The binder covers a largely helical patch on a DUF5615 domain-containing protein from Cytophagales. Phenylalanine, leucine and valine side chains give this surface a hydrophobic character, while arginine, glutamate and aspartate offer charged partners alongside exposed backbone groups.

Target sequence: MTFLADENFPVTAFRLLLESGFDIKHIAFDMPSITDVDVTELAIKENRIILTFDGDYGTLIFKFGYRPLGVVYFRLQNITAAEPAYIVRNLMKEGYELVNMHTVVENDKIRQRRIQ

Starting sequence of the 65-residue minibinder: RSLTNKDMLEILAVQREIEKEVEEKGLPPLAPEPIEKFRRYVEENFPEELWKSAMRMFILLMKAL

This is the structural model for those sequences.
Amino acid sequence: MTFLADENFPVTAFRLLLESGFDIKHIAFDMPSITDVDVTELAIKENRIILTFDGDYGTLIFKFGYRPLGVVYFRLQNITAAEPAYIVRNLMKEGYELVNMHTVVENDKIRQRRIQ
Amino acid sequence: RSLTNKDMLEILAVQREIEKEVEEKGLPPLAPEPIEKFRRYVEENFPEELWKSAMRMFILLMKAL
């Protein structure tokens, strides 16, 4: 399972995931300032799950028909820079299906909707 | 071209060494010394097409300290 971290995904969390052996890229290193449409097209091309704090990807999927491998949307406030990494690792450990899912992480629950 | 996971793990290892030096010397993480040290490493070890990506990764990691 491979991931693509959006520009605003904390670099601290990215470091932790990379060190844990995840196949992950970060937009800010190679392609700073590209649009969420461009990010989505790259994720489709490379078959990667998007990690993002931006709710606009849901619109691209459910309104405009983009079909990335999956999205994990962190709808959280007041978290540490490392917490997104622990959340991703916990989703994997608990056996959540992330492929073909728009996954919304909130303070007290995980919500998922099929992309296709 | 983009950084591979191997490239990024290599950059991270060097960044951690420089981070320790910065802490030991009491330097700001974005002082000229750590930046120039990493720039020399990149120029010696990576193809030119990856220099900007490697520098951006390093700067973002150091900013997060």

All structures and effects on binding described here come from computational prediction, not from laboratory measurement.

The binder meets the target with its N-terminal loop and its first and third helices. Each mutant is made from, and compared with, the best design so far, called the template.

The model suggests that R1M with E48P leaves affinity far lower than before. Binder Arg1, in the loop, only grazes target Asp30, and binder Glu48, in the third helix, has no lasting target contact, yet the mutant cannot be placed reliably. The contacts do not explain this, although proline may disturb the helix.

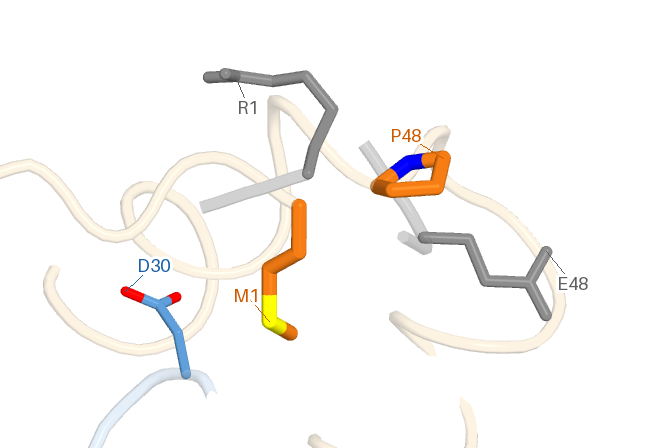
R1M and E48P are overlaid on the template's pose near target Asp30, with old side chains gray, new ones orange and target residues blue. Only one of the repeated predictions is pictured each time, with dashes for its possible hydrogen bonds; the text follows the consensus of the predictions, so the two can differ.

Due to L12Q and M57H, the predicted interaction is severely undermined. In the template, Leu12 of the first helix lies against target Arg15 and Glu19, and Met57 of the third against target Phe29. No dependable binding mode emerges, perhaps because both replacements put polar groups where nonpolar side chains supply the packing.

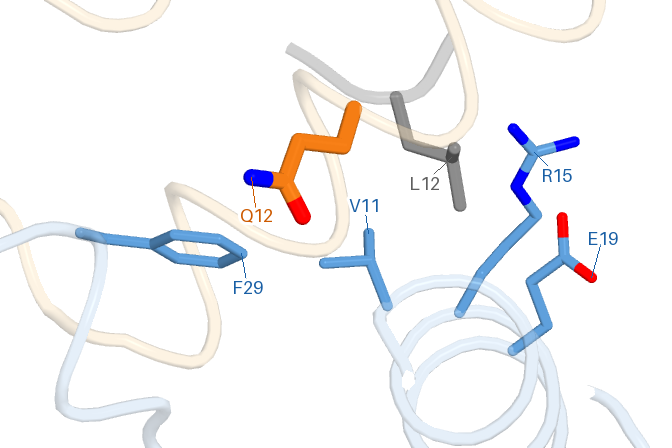
L12Q is overlaid on the template's pose beside target Arg15 and Glu19.

With R16D and M57F in place, the binder is predicted to fall far short of the template. Arg16, on its first helix, forms a salt bridge with target Glu19 despite the nearby positive charge of target Arg15; the shorter, negative aspartate loses the bridge and merely brushes that arginine. Binder Phe57 reaches target Phe14 as well as Phe29, but binder Leu3 and Met8 leave Phe29. A local gain can thus accompany losses elsewhere.

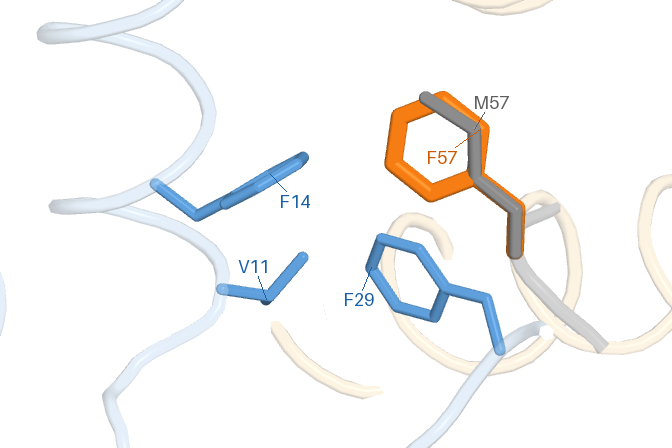
M57F is shown with target Val11, Phe14 and Phe29.

As a result of S2D, L9V, L12R and R56M, computed affinity decreases sharply. The template's Ser2 hydrogen-bonds to target Lys25 and touches Asp30, its Leu9 covers target Leu18, and its Arg56 hydrogen-bonds to the backbone of target Phe29. The mutant has no well-defined placement. Methionine cannot donate that backbone bond, and the new aspartate and arginine may be repelled by target Asp30 and Arg15, respectively.

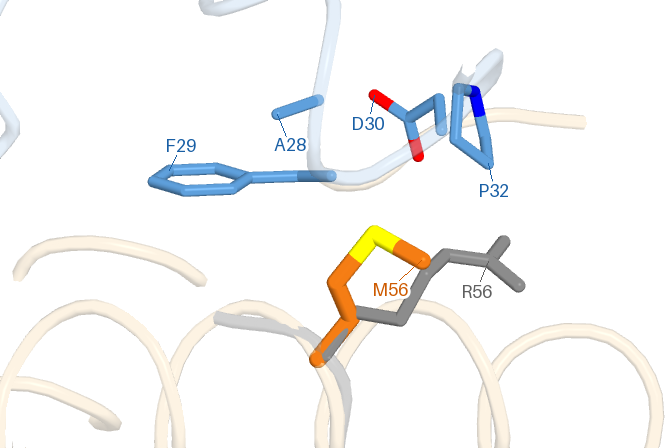
R56M is overlaid on the template's pose near target Phe29, Asp30 and Pro32.

The predicted affinity of the Q15I and R16E mutant, set against the template, comes out far behind. Binder Gln15, on the first helix, hydrogen-bonds to target Arg15, which an isoleucine side chain cannot do. Glutamate in place of binder Arg16 would turn attraction to target Glu19 into repulsion. The mutant's position is uncertain, and this pair alone cannot separate the effects.

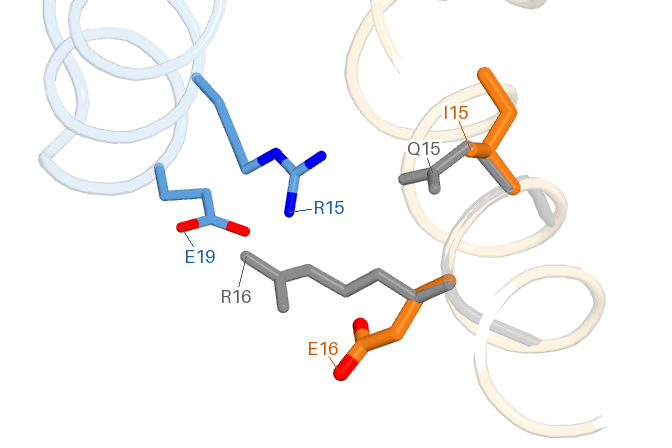
R16E and Q15I are overlaid on the template's pose by target Arg15 and Glu19.

According to the model, Q15E with R56Y leaves affinity lower than before. Binder Glu15 might be expected to pair with target Arg15, but finds no steady partner. Binder Tyr56, on the third helix, rests on target Phe29 and Pro32 without the arginine's backbone hydrogen bond. Binder Leu3 also releases target Phe29 and Asp30, so a loosened loop may contribute.

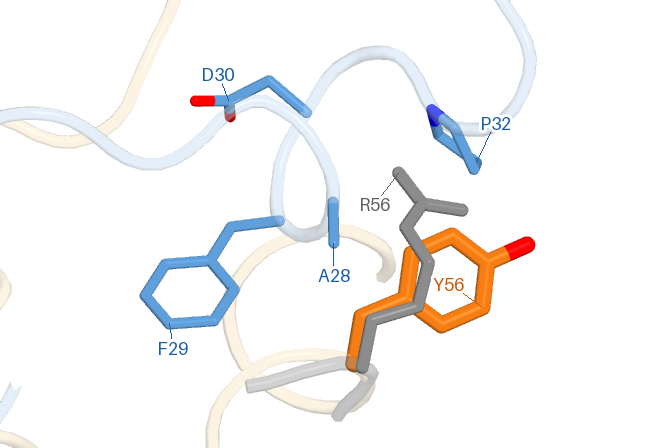
R56Y is shown with target Ala28, Phe29, Asp30 and Pro32.

Owing to E19N, R56A, L60M and L61F, the modelled interaction is greatly weakened. The first two changes remove the charge with which binder Glu19 pairs with target Arg15, and the group with which binder Arg56 grips the target backbone. On the third helix, Leu60 covers target Val11, Ala28 and Phe29, and Leu61 shares that valine. The lost polar links are plausible causes, but no trustworthy complex is available to inspect.

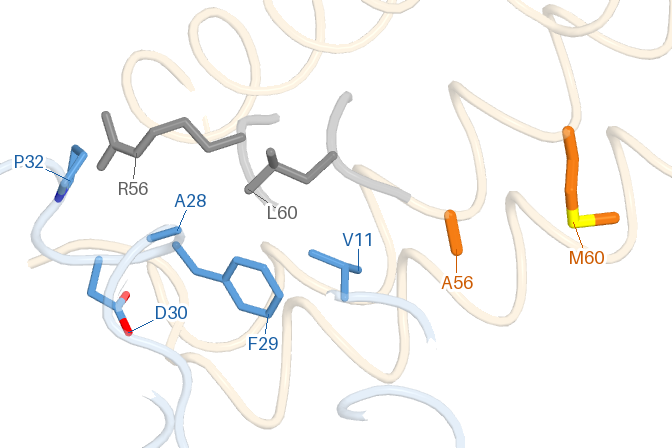
R56A and L60M are overlaid on the template's pose near target Val11, Phe29 and Pro32.

Carrying L12Y and Q15W, the binder is expected to underperform the template by a wide margin. Its Tyr12 retains the leucine's packing and adds a hydrogen bond to target Glu19, while its Trp15 leans on target Arg15 instead of hydrogen-bonding to it. However, binder Arg16 loses its salt bridge, and binder Ser53 its bond to the backbone of target Phe29. The bulky rings may shift the binder out of register.

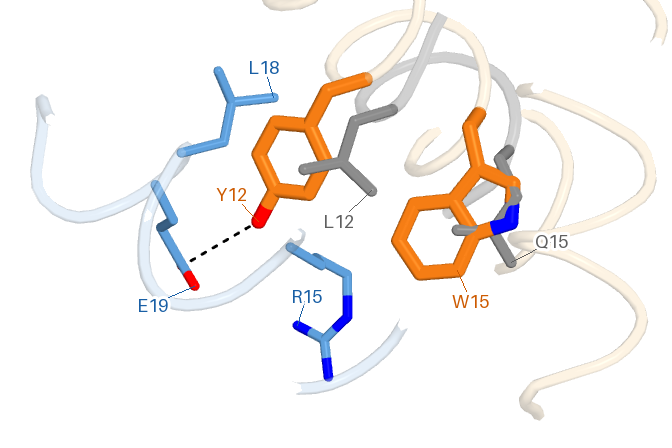
L12Y and Q15W are shown with target Arg15, Leu18 and Glu19.

Following L3D, R16K, M57K and L60R, predicted affinity drops steeply. R16K conserves charge, but the other changes put charges in place of binder Leu3, Met57 and Leu60, all of which touch target Phe29. The model finds no convincing arrangement, probably because charged groups are costly to strip of water around this nonpolar ring.

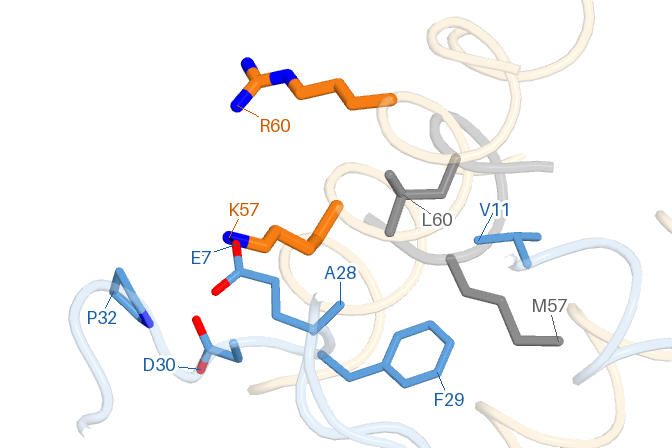
L60R and M57K are shown with target residues including Val11, Ala28 and Phe29.

Set against the template, the M8Q and L9Y mutant trails badly in computed affinity. Binder Met8, on the first helix, spans target Phe14, Leu18 and Phe29, with binder Leu9 also on Leu18. Glutamine is similar to methionine in length but polar, and tyrosine needs more room than leucine. Either could explain why the mutant cannot be positioned with confidence.

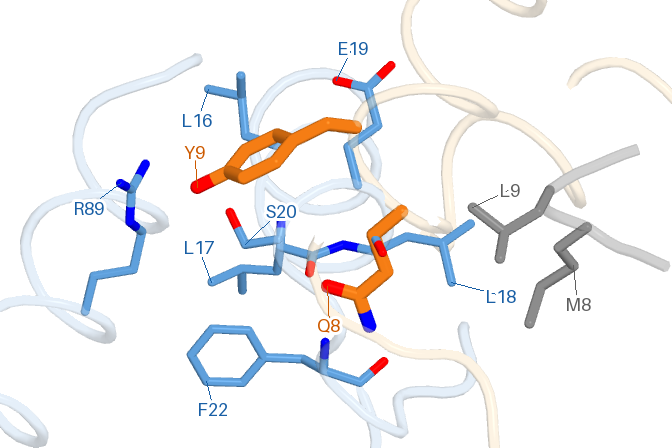
M8Q and L9Y are overlaid on the template's pose near target Leu18, Glu19 and Phe22.

The model indicates that M8V with L12Y leaves affinity much lower than before. No reliable complex is predicted. Valine is hydrophobic but probably too short to span the surface that binder Met8 covers. Tyrosine at binder position 12, facing target Arg15 and Glu19, also appears in an earlier unfavorable mutant, so the valine cannot be singled out.

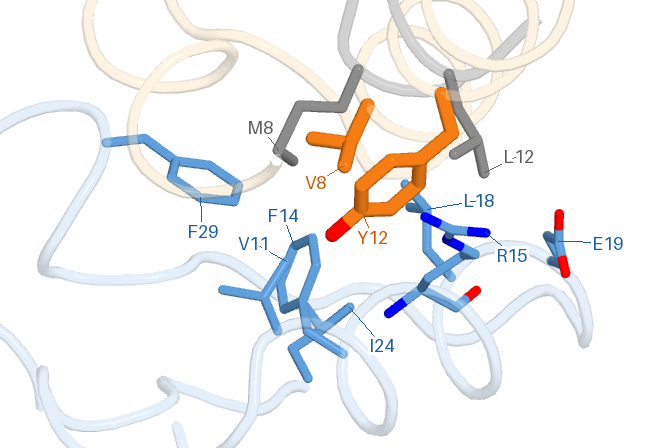
L12Y and M8V are overlaid on the template's pose by target Phe14, Arg15, Leu18 and Phe29.

Due to N5T, L9V, R16E and M57L, the computed interaction is heavily undermined. Binder Asn5, early in the first helix, touches target Leu18 and hydrogen-bonds to the backbone of target Phe22. Threonine and valine may reach Leu18 poorly, leucine may fit target Phe29 less well than flexible methionine, and glutamate again faces target Glu19. These remain conjectures, since the mutant's placement is unresolved.

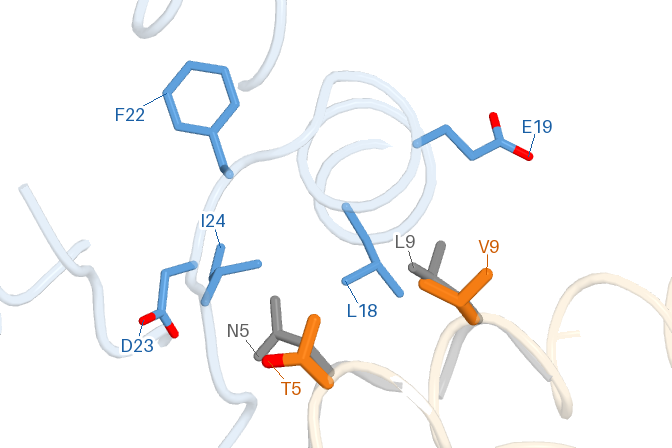
N5T and L9V are overlaid on the template's pose near target Leu18, Phe22 and Asp23.

With Q15I and A64S in place, the binder is predicted to outperform the template, and both changes are carried forward. Its Ile15 gives up the hydrogen bond to target Arg15 and has no steady contact. Its Ser64, near the end of the third helix, skims target Val11 and Thr12, where alanine skims only Thr12. These contacts do not explain the gain. The result does suggest that R16E is the more harmful member of the earlier pair containing Q15I.

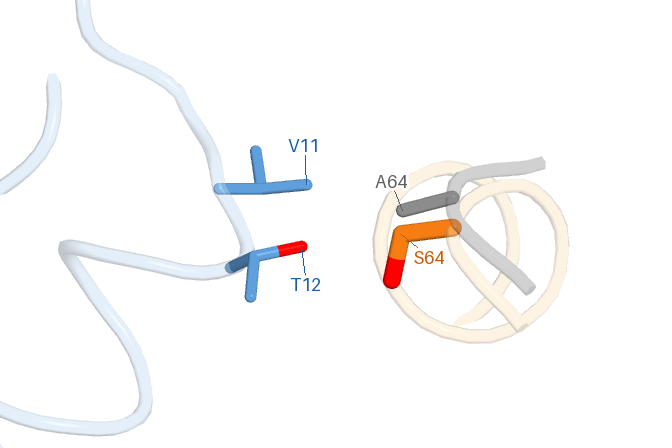
A64S is shown with target Val11 and Thr12.

As a result of A13K and K20E, modelled affinity increases, and this mutant becomes the template. Both positions lie on the binder's first helix, and neither engages the target steadily before or after. Altered charge interactions within the binder could be responsible, but the interface offers no explanation.

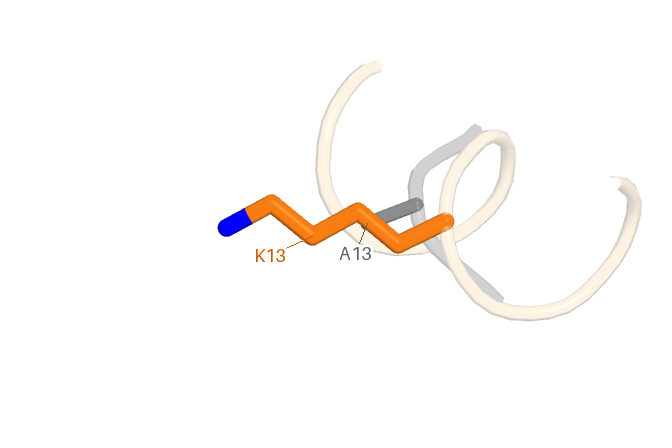
A13K is shown with no target residue close enough to be drawn.

The predicted affinity of the I11L, V14F, K52E and L61F mutant comes out ahead, and all four changes join the template. Only binder position 61 has steady target contact, with phenylalanine resting on target Val11 and Arg15 as the preceding template's leucine does. Elsewhere, binder Asn5 gains a hydrogen bond to target Asp23 and binder Leu9 reaches target Glu19, while binder Leu12 leaves target Leu18 and Glu19. The first helix may settle differently, but no single change can be credited.

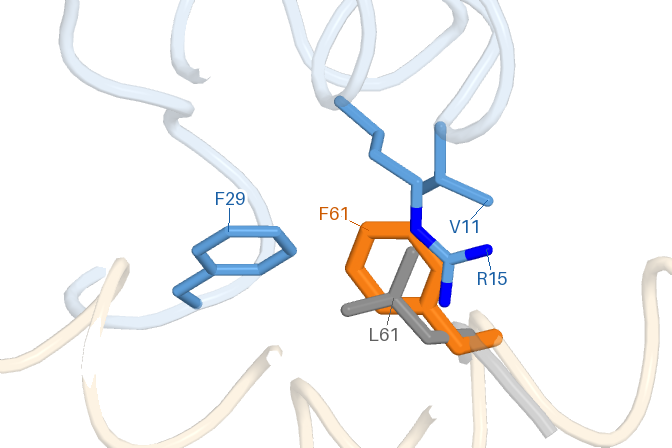
L61F is shown with target Val11, Arg15 and Phe29.

The model suggests that V22I, S53Q, M57F and F61I leave affinity far lower than before. Binder Ser53, on the third helix, hydrogen-bonds to target Asp30 and the Phe29 backbone, whereas the longer glutamine scarcely meets Asp30. Binder Phe57 stays on target Phe29, binder Ile61 keeps target Arg15 but loses Val11, and position 22 remains outside the interface. As in the earlier M57F mutant, binder Leu3 leaves target Phe29, hinting that the added ring crowds this site.

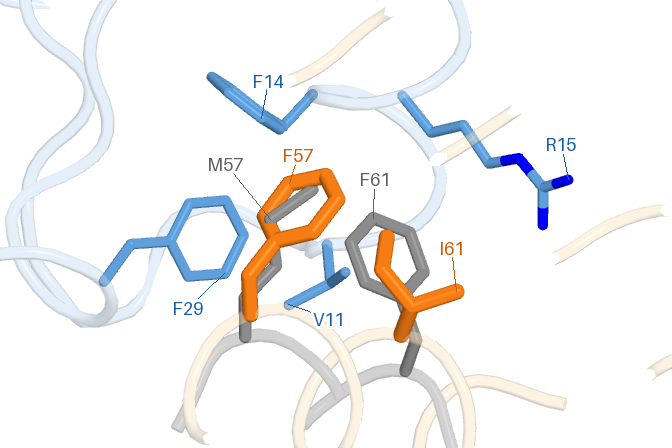
F61I and M57F are shown with target Val11, Phe14, Arg15 and Phe29.

Because of M8K, E44K, F61L and S64A, the predicted interaction is greatly weakened. Binder Lys8 keeps methionine's partners and adds a hydrogen bond to the backbone of target Ile24, but binder Leu3 slips off target Phe29. The reversions at binder positions 61 and 64 preserve their contacts, and position 44, on the second helix, has no steady ones. Placing a charge among hydrophobic residues plausibly costs more than the new bond returns.

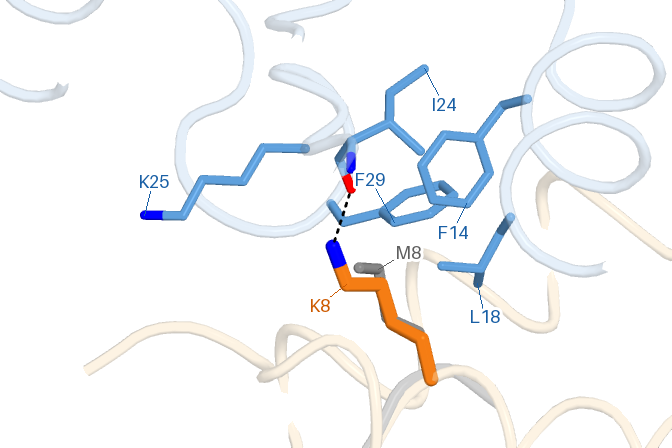
M8K is shown with target Phe14, Leu18, Ile24 and Phe29.

With L9K and I15A in place, the binder falls well below the template in predicted affinity. The template's Leu9 lies against target Leu18 and Glu19, and its Ile15 just grazes target Arg15. Although lysine could in principle pair with that glutamate, no credible binding mode appears. Loss of nonpolar cover over target Leu18 is one possible reason.

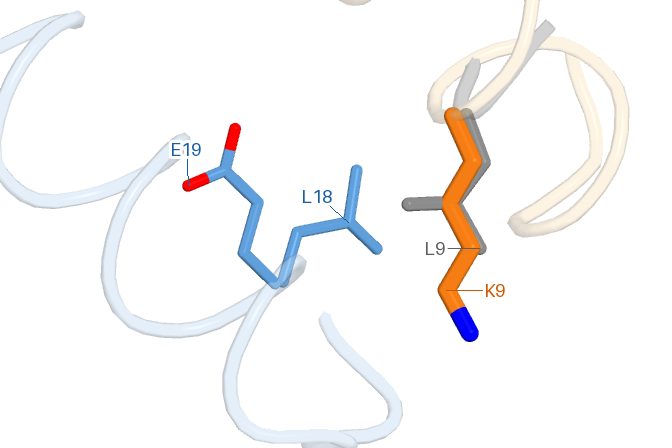
L9K is shown with target Leu18 and Glu19.

The best design overall carries I11L, A13K, V14F, Q15I, K20E, K52E, L61F and A64S. Its interface is modelled with confidence, and it is predicted to bind far better than the starting design.

Final sequence: RSLTNKDMLELLKFIREIEEEVEEKGLPPLAPEPIEKFRRYVEENFPEELWESAMRMFILFMKSL

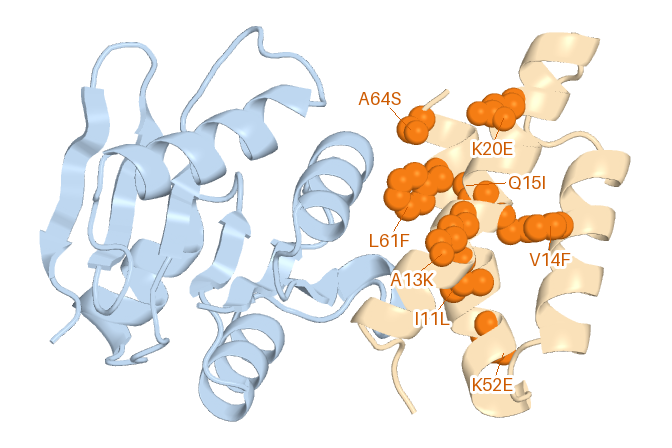
The whole final complex is shown with the target pale blue, the binder pale orange and side chains that differ from the start as orange spheres.

Against this target, the predictions favor hydrophobic cover secured by polar links. Binder Leu3, Met8, Met57 and Leu60 surround target Phe29, with Met8 extending to target Phe14 and Leu18. Nonpolar side chains also suit binder positions 9, 12 and 61, over target Leu18, Arg15 and Val11. The favored polar partners are binder Arg16 for target Glu19, binder Glu19 for target Arg15, and binder Asn5 for target Asp23. The binder's small Ser53 and long Arg56 hydrogen-bond to the backbone of target Phe29, and the serine also to target Asp30.

The predictions disfavor polar or charged side chains around target Phe29, acidic residues at binder position 16, aromatic rings at 12 or 57, and loss of the hydrogen bonds at 53 and 56, although each lesson is inferred from changes made in groups. The favored mutants keep these interface residues and differ mostly at positions with little or no target contact.